The target is 2,4-dihydroxyhept-2-ene-1,7-dioic acid aldolase from Alteromonadales, possibly a single domain of it.

Target sequence: MKGMVFTEFMDMVEEVFSADILEDIIEKSELPNNGAYTAVGTYSHEEIVTMTANLSQIVDIPVATLLEIFGKHLFARFSERYPAFFADVSEPFEFLKNIDNYIHVEVRKLYPDAELPRFYHQQKSATELTMYYLSSRHFEDLAVGLIMGCLAHFKVTGEVCKTEGKYQGEEAIEITIKLF

Starting minibinder: VNAAVVALALLLQGGGPKTEEFLKQDSDEDLRRALREHFGDDEKAVNAFFAMYRDLRKEYKEEEARARQ

Structure prediction before any mutation:
Amino acid sequence: MKGMVFTEFMDMVEEVFSADILEDIIEKSELPNNGAYTAVGTYSHEEIVTMTANLSQIVDIPVATLLEIFGKHLFARFSERYPAFFADVSEPFEFLKNIDNYIHVEVRKLYPDAELPRFYHQQKSATELTMYYLSSRHFEDLAVGLIMGCLAHFKVTGEVCKTEGKYQGEEAIEITIKLF
Amino acid sequence: VNAAVVALALLLQGGGPKTEEFLKQDSDEDLRRALREHFGDDEKAVNAFFAMYRDLRKEYKEEEARARQ
Repeated sequence: MKGMVFTEFMDMVEEVFSADILEDIIEKSELPNNGAYTAVGTYSHEEIVTMTANLSQIVDIPVATLLEIFGKHLFARFSERYPAFFADVSEPFEFLKNIDNYIHVEVRKLYPDAELPRFYHQQKSATELTMYYLSSRHFEDLAVGLIMGCLAHFKVTGEVCKTEGKYQGEEAIEITIKLF
Repeated sequence: VNAAVVALALLLQGGGPKTEEFLKQDSDEDLRRALREHFGDDEKAVNAFFAMYRDLRKEYKEEEARARQ
């Protein structure tokens, strides 16, 4: 993960909880760099997992919920900071339905050896989209948070739920998005 | 068209060798030229990624300056 992801995680913890809680998780996590992330550096995703687990113990909130909060924060901060990325997209389902194609075509042009999740989708109506998330990394809670951030960016309200399931015989997380 | 998905996926995965190439460009002109070489006629993608990589380079340079003190 790029260090920008980690600095946004720390900003989320400070903003949502406090600077004292952020200091506590840095101490408990025993990070190789003591929380001194650079935006351009590359760091293990396991350091987010470690910090989130320690945060969960301190604030008594499930890891899944904290990762959803982080995903929503990350999307909001990214879209606020870099609005030019969103110039051509006008509604959330347009954004979400093409994720798999963009990451497996365009991201591979930039990063050939990337380990990328797979997304499939089935749009059931104008207001209901089902997504199937397949990954060995198990970041489905972060994915749900990013989707919630996407809905917020496009100023729509909706429900995002996940369940374990299968897609064509493979284990998947089924993410159901219902717009109000 | 959906350059936001590409950018977020890159950041979450660690950026890869092309990201490192873009961050190493010495000037805004060189960065924009490298992005055009990769993205071609997709000027919206070039402009969006330029804004992001320029920010990241600025933060890198600021941190490098602090480390020298």

All structures and binding outcomes below are computational predictions from a model of the interface, not measurements.

## Round 1: position 5

The mutation p.Val5Ile alters the binder's first helix, where valine rests against the target's Phe95, Ile99 and Tyr102. Per the model, it probably leaves recognition of the target intact. Isoleucine also reaches target Asn98, but the similar branched side chains seem to serve equally well. The starting design remains the running best.

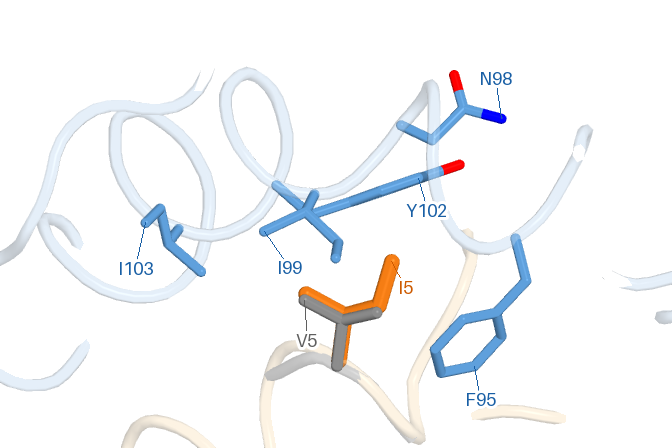
Close-up of p.Val5Ile by target Phe95, Asn98, Ile99 and Tyr102, with the old side chain gray, the new one orange and target residues blue. Only one of the repeated predictions is pictured each time, with dashes for its possible hydrogen bonds; the text counts only contacts that most of the models share.

## Round 2: position 1

At the binder's N-terminus, p.Val1Met replaces a valine that only grazes target Tyr102. For predicted binding, it is beneficial. Methionine lies against both Tyr102 and Glu106 of the target, probably because its longer, flexible chain spans a gap that valine cannot. This becomes the running best.

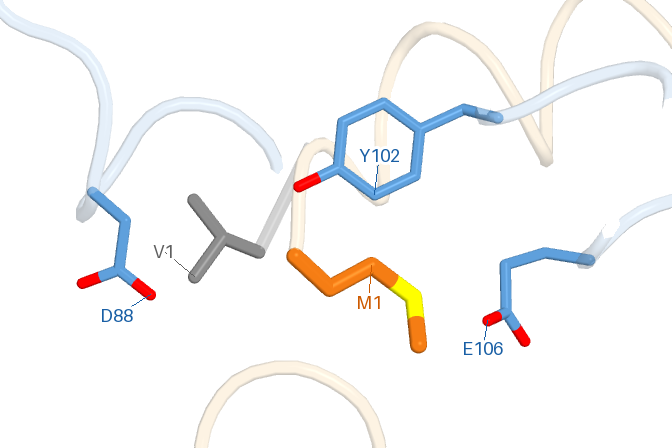
Position 1 with p.Val1Met, near target Tyr102 and Glu106.

## Round 3: position 12

Next, p.Leu12Lys replaces a first-helix leucine that touches target Val5. Scoring places it far below the running best, with no reliably predicted complex. A likely reason is the cost of burying a charge where leucine makes a nonpolar contact. The mutation is dropped.

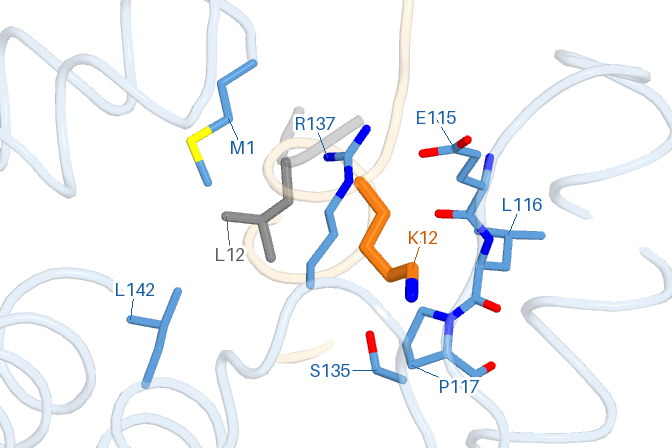
The p.Leu12Lys variant laid onto the earlier design's pose, near target Met1, Arg137 and Leu142.

## Round 4: positions 12, 39 and 44

In p.Leu12Asn + p.Phe39Met + p.Lys44Asn, the binder's Leu12 touches target Val5, its third-helix Phe39 brushes target Leu110, and its fourth-helix Lys44 pairs with target Asp88. Per the model, the set probably impairs recognition severely, and no dependable placement emerges. Another polar residue at position 12 is a suspect, though the other changes may contribute. None is kept.

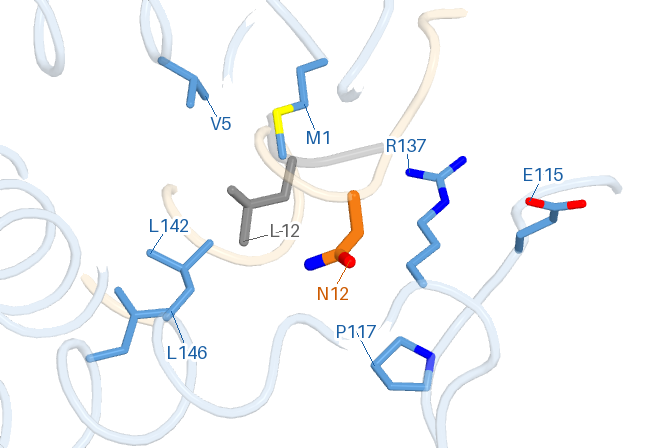
Here p.Leu12Asn is laid onto the earlier design's pose, beside target Val5, Leu142 and Leu146.

## Round 5: positions 7, 44 and 60

With p.Ala7Tyr + p.Lys44Asn + p.Tyr60Trp, the binder changes at Ala7, against target Phe78 and Phe85; Lys44, paired with target Asp88; and Tyr60, against target Val40. For predicted binding, the combination is strongly detrimental, leaving the docking uncertain. Tyrosine may not fit the space alanine occupies between helix and target rings, but it is not tested alone. The set is discarded.

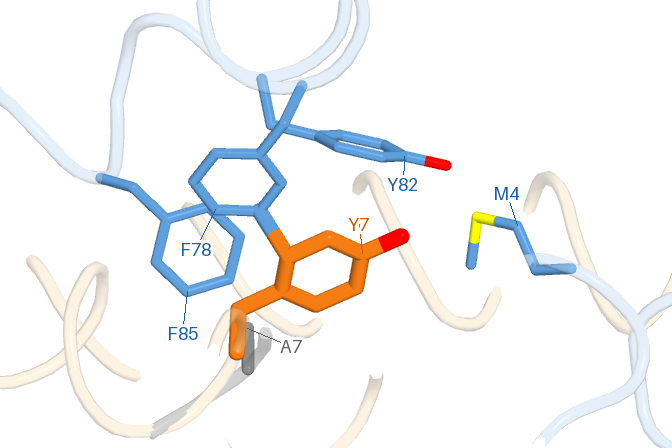
A view of p.Ala7Tyr among target Phe78, Tyr82 and Phe85.

## Round 6: positions 5, 8 and 13

The set p.Val5Ile + p.Leu8Met + p.Gln13Glu lies along the first helix. Val5 meets target Phe95 and Ile99, and Leu8 meets target Phe75 and Phe78. Gln13 touches target Tyr111 and Leu116 and hydrogen-bonds to the backbone of target Glu115. Scoring places the variant level with the running best, which stays.

Ile5 adds target Asn98 and Tyr102, Met8 keeps leucine's partners, and Glu13 trades its hydrogen bond for a salt bridge to target Arg137. Losses elsewhere, including binder Asn2's hydrogen bond to the target's Phe95 backbone, may offset any gain.

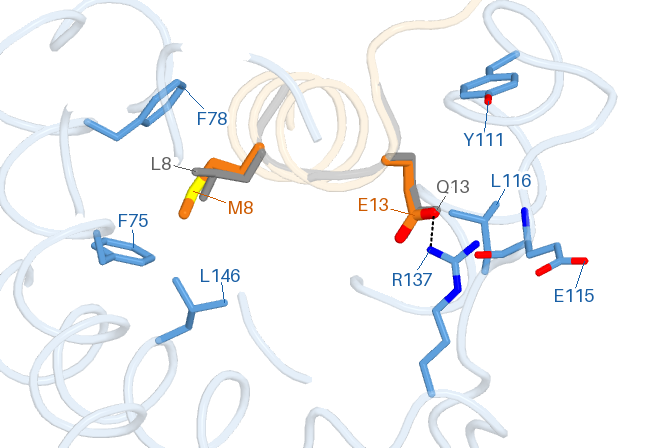
Shown are p.Gln13Glu and p.Leu8Met, with target Phe75, Phe78, Tyr111 and Arg137.

## Round 7: position 13

Now p.Gln13Glu comes alone, replacing the glutamine that bonds to the target's Glu115 backbone. Per the model, it probably preserves recognition. The Arg137 salt bridge again replaces that bond, and binder Leu56 loses target Val40. Charged groups pay to shed water, so a salt bridge need not outperform a hydrogen bond. The running best is unchanged.

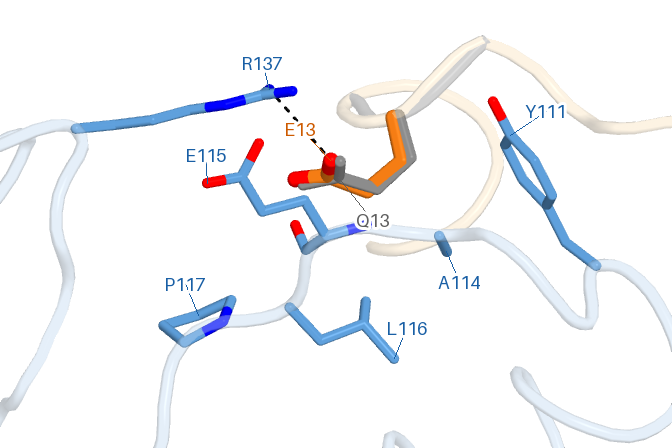
The site of p.Gln13Glu, with target Tyr111, Glu115, Leu116 and Arg137.

## Round 8: positions 5, 13 and 56

In p.Val5Ile + p.Gln13Glu + p.Leu56Phe, the familiar changes facing target Phe95 and Tyr111 join one in the fourth helix, where Leu56 touches target Ala39 and Val40. For predicted binding, the trio is beneficial and becomes the running best.

Ile5 and Glu13 make their earlier contacts, while Phe56 keeps Ala39, leaves Val40 and reaches target Met4 and Tyr82. Since the other mutations are individually neutral, better nonpolar filling at 56 is plausible, but a joint effect cannot be excluded.

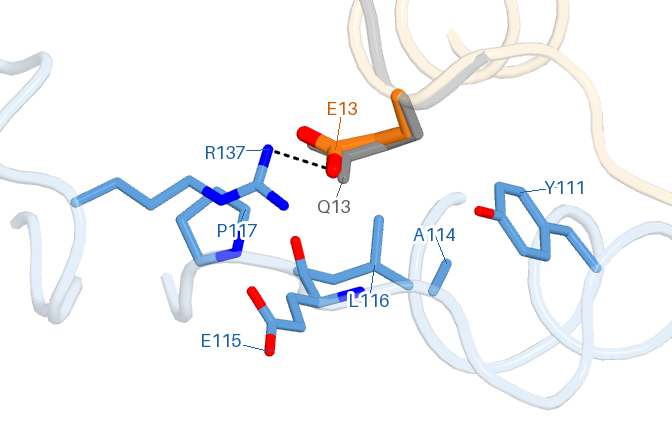
Close-up of p.Gln13Glu within this set, near target Tyr111, Leu116 and Arg137.

## Round 9: position 8

By itself, p.Leu8Met replaces the leucine against target Phe75 and Phe78. Scoring puts it on a par with the running best. Methionine touches the same rings, suggesting that either pliable, medium-sized nonpolar chain suits them. Leu8 stays.

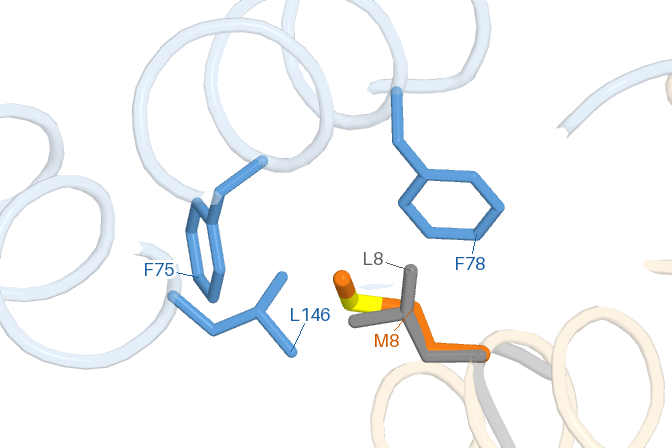
Position 8 with p.Leu8Met, beside target Phe75, Phe78 and Leu146.

## Round 10: positions 6, 20 and 38

The set p.Val6Leu + p.Glu20Tyr + p.His38Arg spans three helices. Val6 touches target Tyr102, Glu106 and Val107, Glu20 pairs with target Lys2, and His38 rests on target Lys109 and Leu110. Per the model, it probably weakens recognition greatly and is not kept.

Leu6 loses Tyr102, Tyr20 finds no stable partner, and Arg38 only skims Leu110. These losses, the salt bridge included, seem to outweigh new contacts elsewhere.

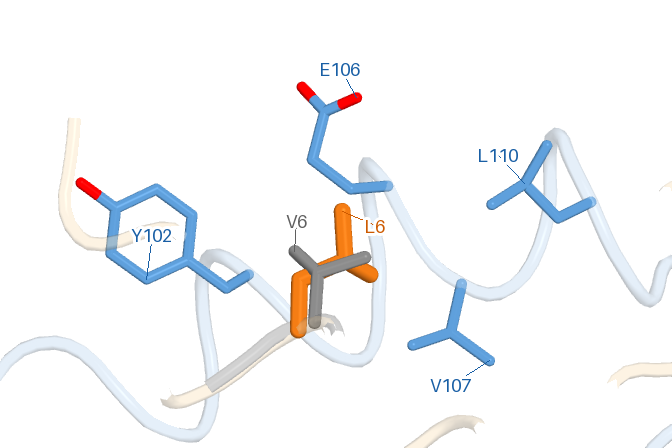
A view of p.Val6Leu beside target Tyr102, Glu106 and Val107.

## Round 11: positions 1, 13 and 38

In p.Met1Val + p.Glu13Gln + p.His38Val, the binder's Met1 starts against target Tyr102 and Glu106, Glu13 against target Arg137, and His38 against target Lys109 and Leu110. For predicted binding, the set is highly detrimental and is dropped.

Val1 loses Glu106, Gln13 returns to the Glu115 backbone, and Val38 keeps only Leu110. Undoing round 2 probably contributes, though the cost cannot be divided among the mutations.

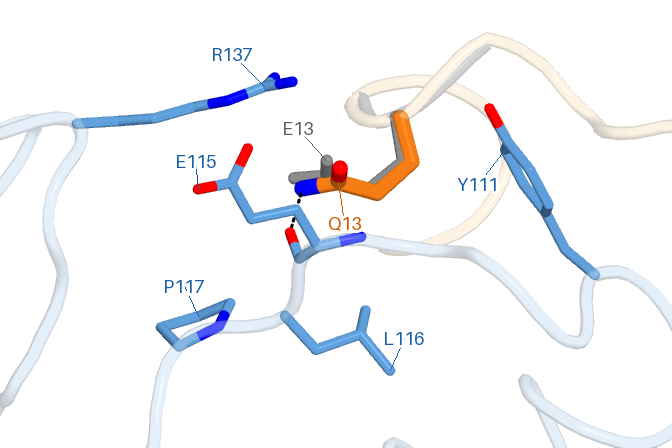
The site of p.Glu13Gln, with target Tyr111, Glu115 and Arg137.

## Round 12: positions 22, 58 and 63

With p.Phe22Trp + p.Lys58Arg + p.Glu63Gln, the second helix changes where Phe22 touches target Leu110, and the fourth at two residues without steady target partners. Scoring places this above the running best, so all three carry forward.

Trp22 stays on Leu110, Arg58 remains unengaged, and Gln63 brushes target Tyr37 and Thr38. Elsewhere, binder Ala9 gains target Val107 and binder His38 loses target Lys109. The larger ring may cover Leu110 better, but the contacts do not clearly explain the gain.

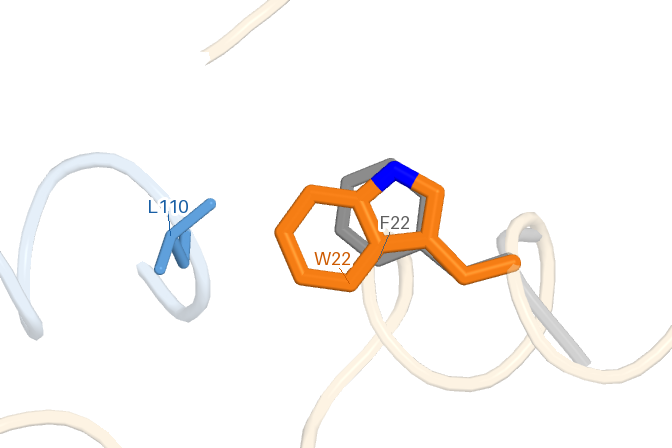
Close-up of p.Phe22Trp and target Leu110.

## Round 13: positions 1, 12 and 52

The set p.Met1Val + p.Leu12Val + p.Met52Ile affects Met1 by target Tyr102 and Glu106, Leu12 by target Val5, and fourth-helix Met52 by target Tyr82 and Phe85. Per the model, it probably impairs recognition sharply and is rejected.

Val1 again loses Glu106, and Ile52 keeps methionine's partners. Val12 only grazes target Met1, Val5 and Arg137, and nearby binder Gly14 loses its hydrogen bond to target Thr42. Position 12 may need leucine's reach as well as its nonpolar character.

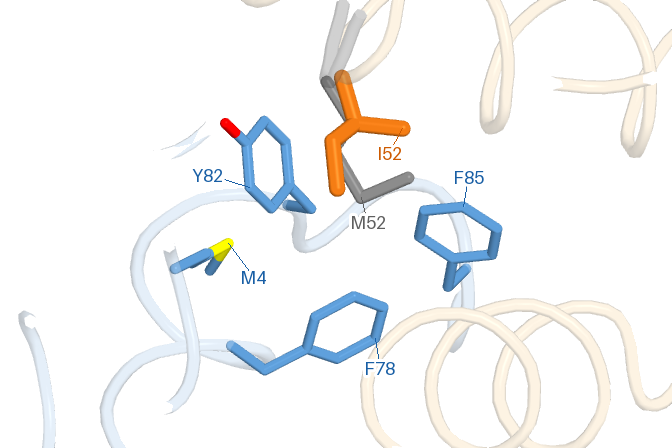
Here p.Met52Ile is shown with target Phe78, Tyr82 and Phe85.

## Round 14: positions 8, 44 and 48

In p.Leu8Phe + p.Lys44Ala + p.Ala48Asn, Leu8 starts against target Phe75 and Phe78, Lys44 paired with target Asp88, and Ala48 against target Ala84 and Phe85. For predicted binding, the combination is detrimental and is set aside.

Phe8 adds target Leu146, but Ala44 cannot form the salt bridge, and Asn48 brings a polar amide to alanine's nonpolar partners. Either change, or crowding by the new ring, could be responsible.

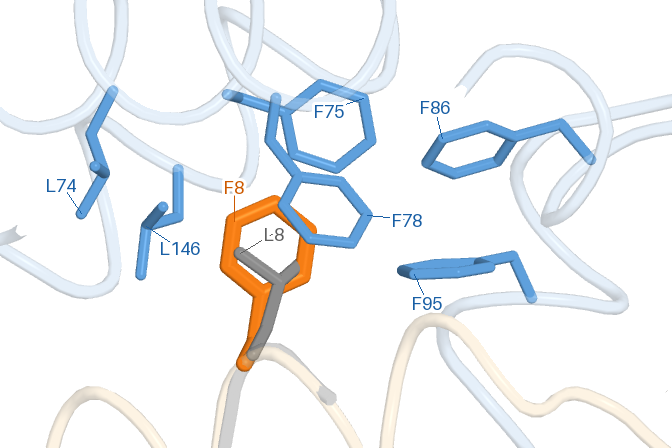
A view of p.Leu8Phe among target Phe75, Phe78 and Leu146.

## Round 15: position 56

The mutation p.Phe56Ile replaces a ring that now touches target Met4 and Ala39. Scoring places it level with the running best. Isoleucine exchanges Met4 for target Val40, while binder Glu59 and Gln63 engage target Ala39. An aromatic ring thus seems optional here, though Phe56 stays.

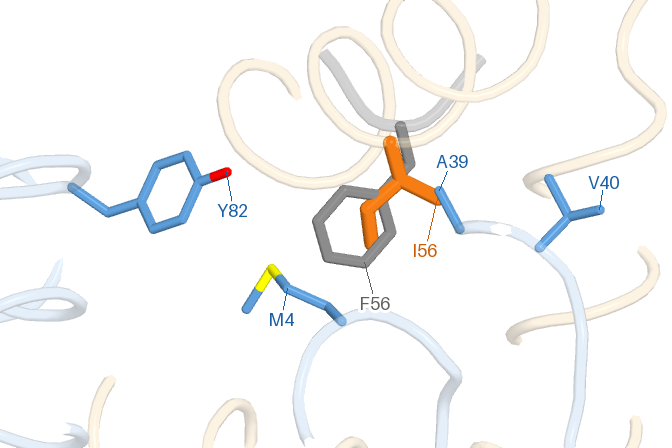
Position 56 with p.Phe56Ile, near target Met4, Ala39 and Val40.

## Round 16: position 11

In the first helix, p.Leu11Phe replaces a leucine that touches target Lys2 and Phe78 and makes a backbone-to-backbone hydrogen bond with Lys2. Per the model, it probably harms recognition greatly, so Leu11 stays. Phenylalanine keeps those interactions and adds target Met4, so the contacts do not explain the drop. The rigid ring may strain a snug site.

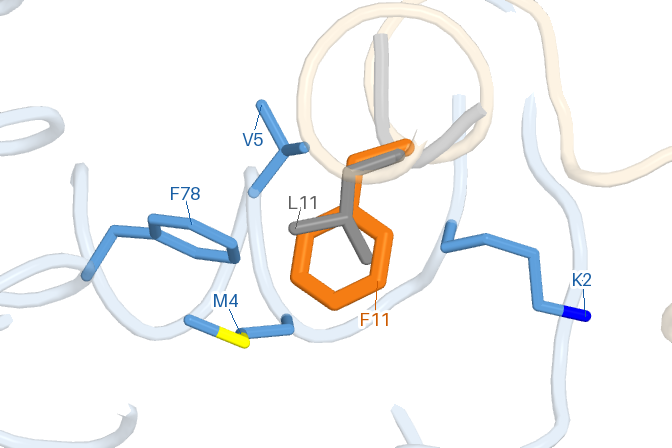
Close-up of p.Leu11Phe with target Lys2, Met4 and Phe78.

## Round 17: positions 4, 16 and 48

The set p.Ala4Leu + p.Gly16Trp + p.Ala48Val enlarges Ala4, against target Phe85, Phe86 and Phe95; loop residue Gly16, just touching target Tyr111; and Ala48, against target Ala84 and Phe85. For predicted binding, it is severely detrimental, with no trustworthy complex. The alanine sites may lack room, or the loop may need glycine's flexibility. None is retained.

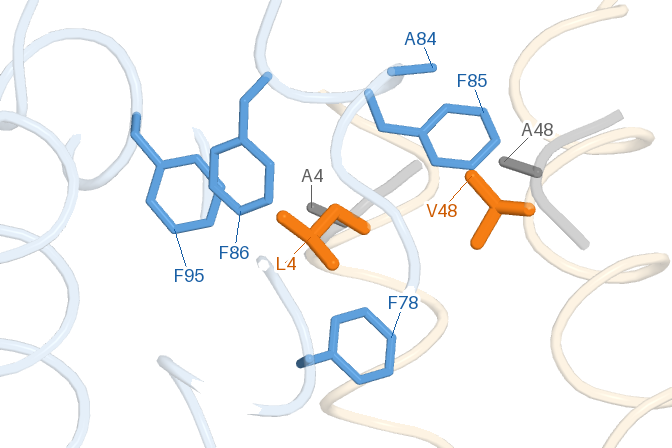
Shown are p.Ala4Leu and p.Ala48Val, with target Ala84, Phe85, Phe86 and Phe95.

## Round 18: positions 11, 49 and 52

In p.Leu11Glu + p.Phe49Tyr + p.Met52Leu, Leu11 starts against target Lys2 and Phe78, Phe49 against target Phe85, and Met52 against target Tyr82 and Phe85. Scoring places the variant far below the running best, and the model cannot settle on a placement. Glutamate may suit leucine's largely nonpolar site poorly, though it is not isolated. The set is dropped.

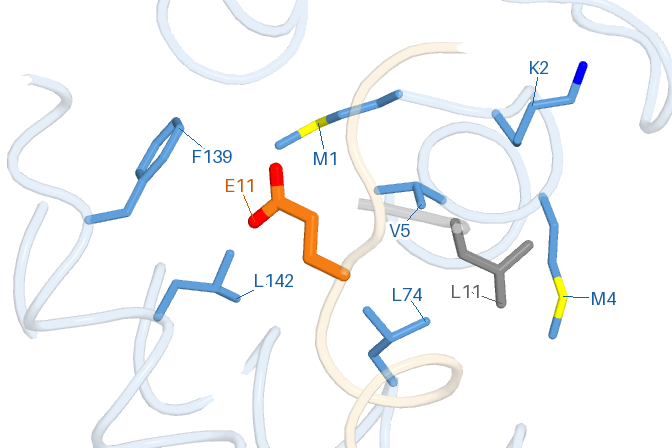
The p.Leu11Glu variant laid onto the earlier design's pose, near target Lys2, Met4 and Val5.

## What the target wants

The overall best comes from round 12 and carries p.Val1Met + p.Val5Ile + p.Gln13Glu + p.Phe22Trp + p.Leu56Phe + p.Lys58Arg + p.Glu63Gln. Its interface is modelled confidently, and it is predicted to bind far better than the starting design.

Final sequence: MNAAIVALALLLEGGGPKTEEWLKQDSDEDLRRALREHFGDDEKAVNAFFAMYRDFRREYKEQEARARQ

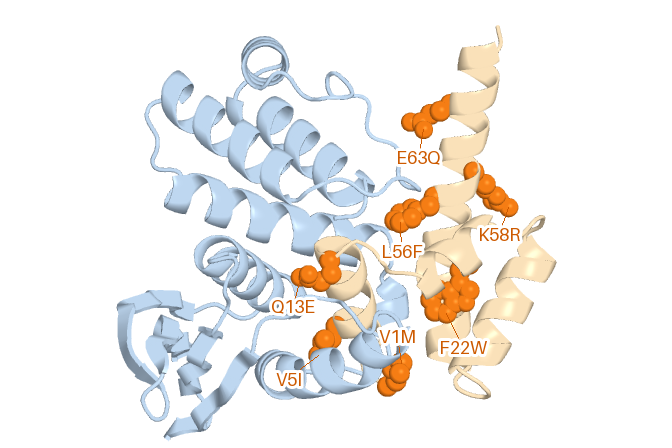
The whole final complex, with the target pale blue, the binder pale orange and side chains that differ from the start as orange spheres.

The predictions favor a closely fitted, nonpolar first helix against the target's aromatic surface of Phe75, Phe78, Phe85, Phe95 and Tyr102. On the binder, that means alanine at 4 and 7, valine or isoleucine at 5, leucine or methionine at 8, and leucine at 11 and 12. Long, flexible methionine at position 1 is the only improvement shown in isolation.

Around this core, the favored design sets Trp22 on target Leu110, small Ala48 and nonpolar Phe49 and Met52 on target Phe85, and phenylalanine or isoleucine at 56 by target Ala39. Position 13 accepts glutamine or glutamate. Binder Glu20 and Lys44 keep salt bridges to target Lys2 and Asp88.

The predictions argue most directly against lysine at 12 and phenylalanine at 11. On evidence from combined mutations only, they also discourage enlarging the interface alanines, shortening Leu12, replacing His38 or breaking the salt bridges at 20 and 44.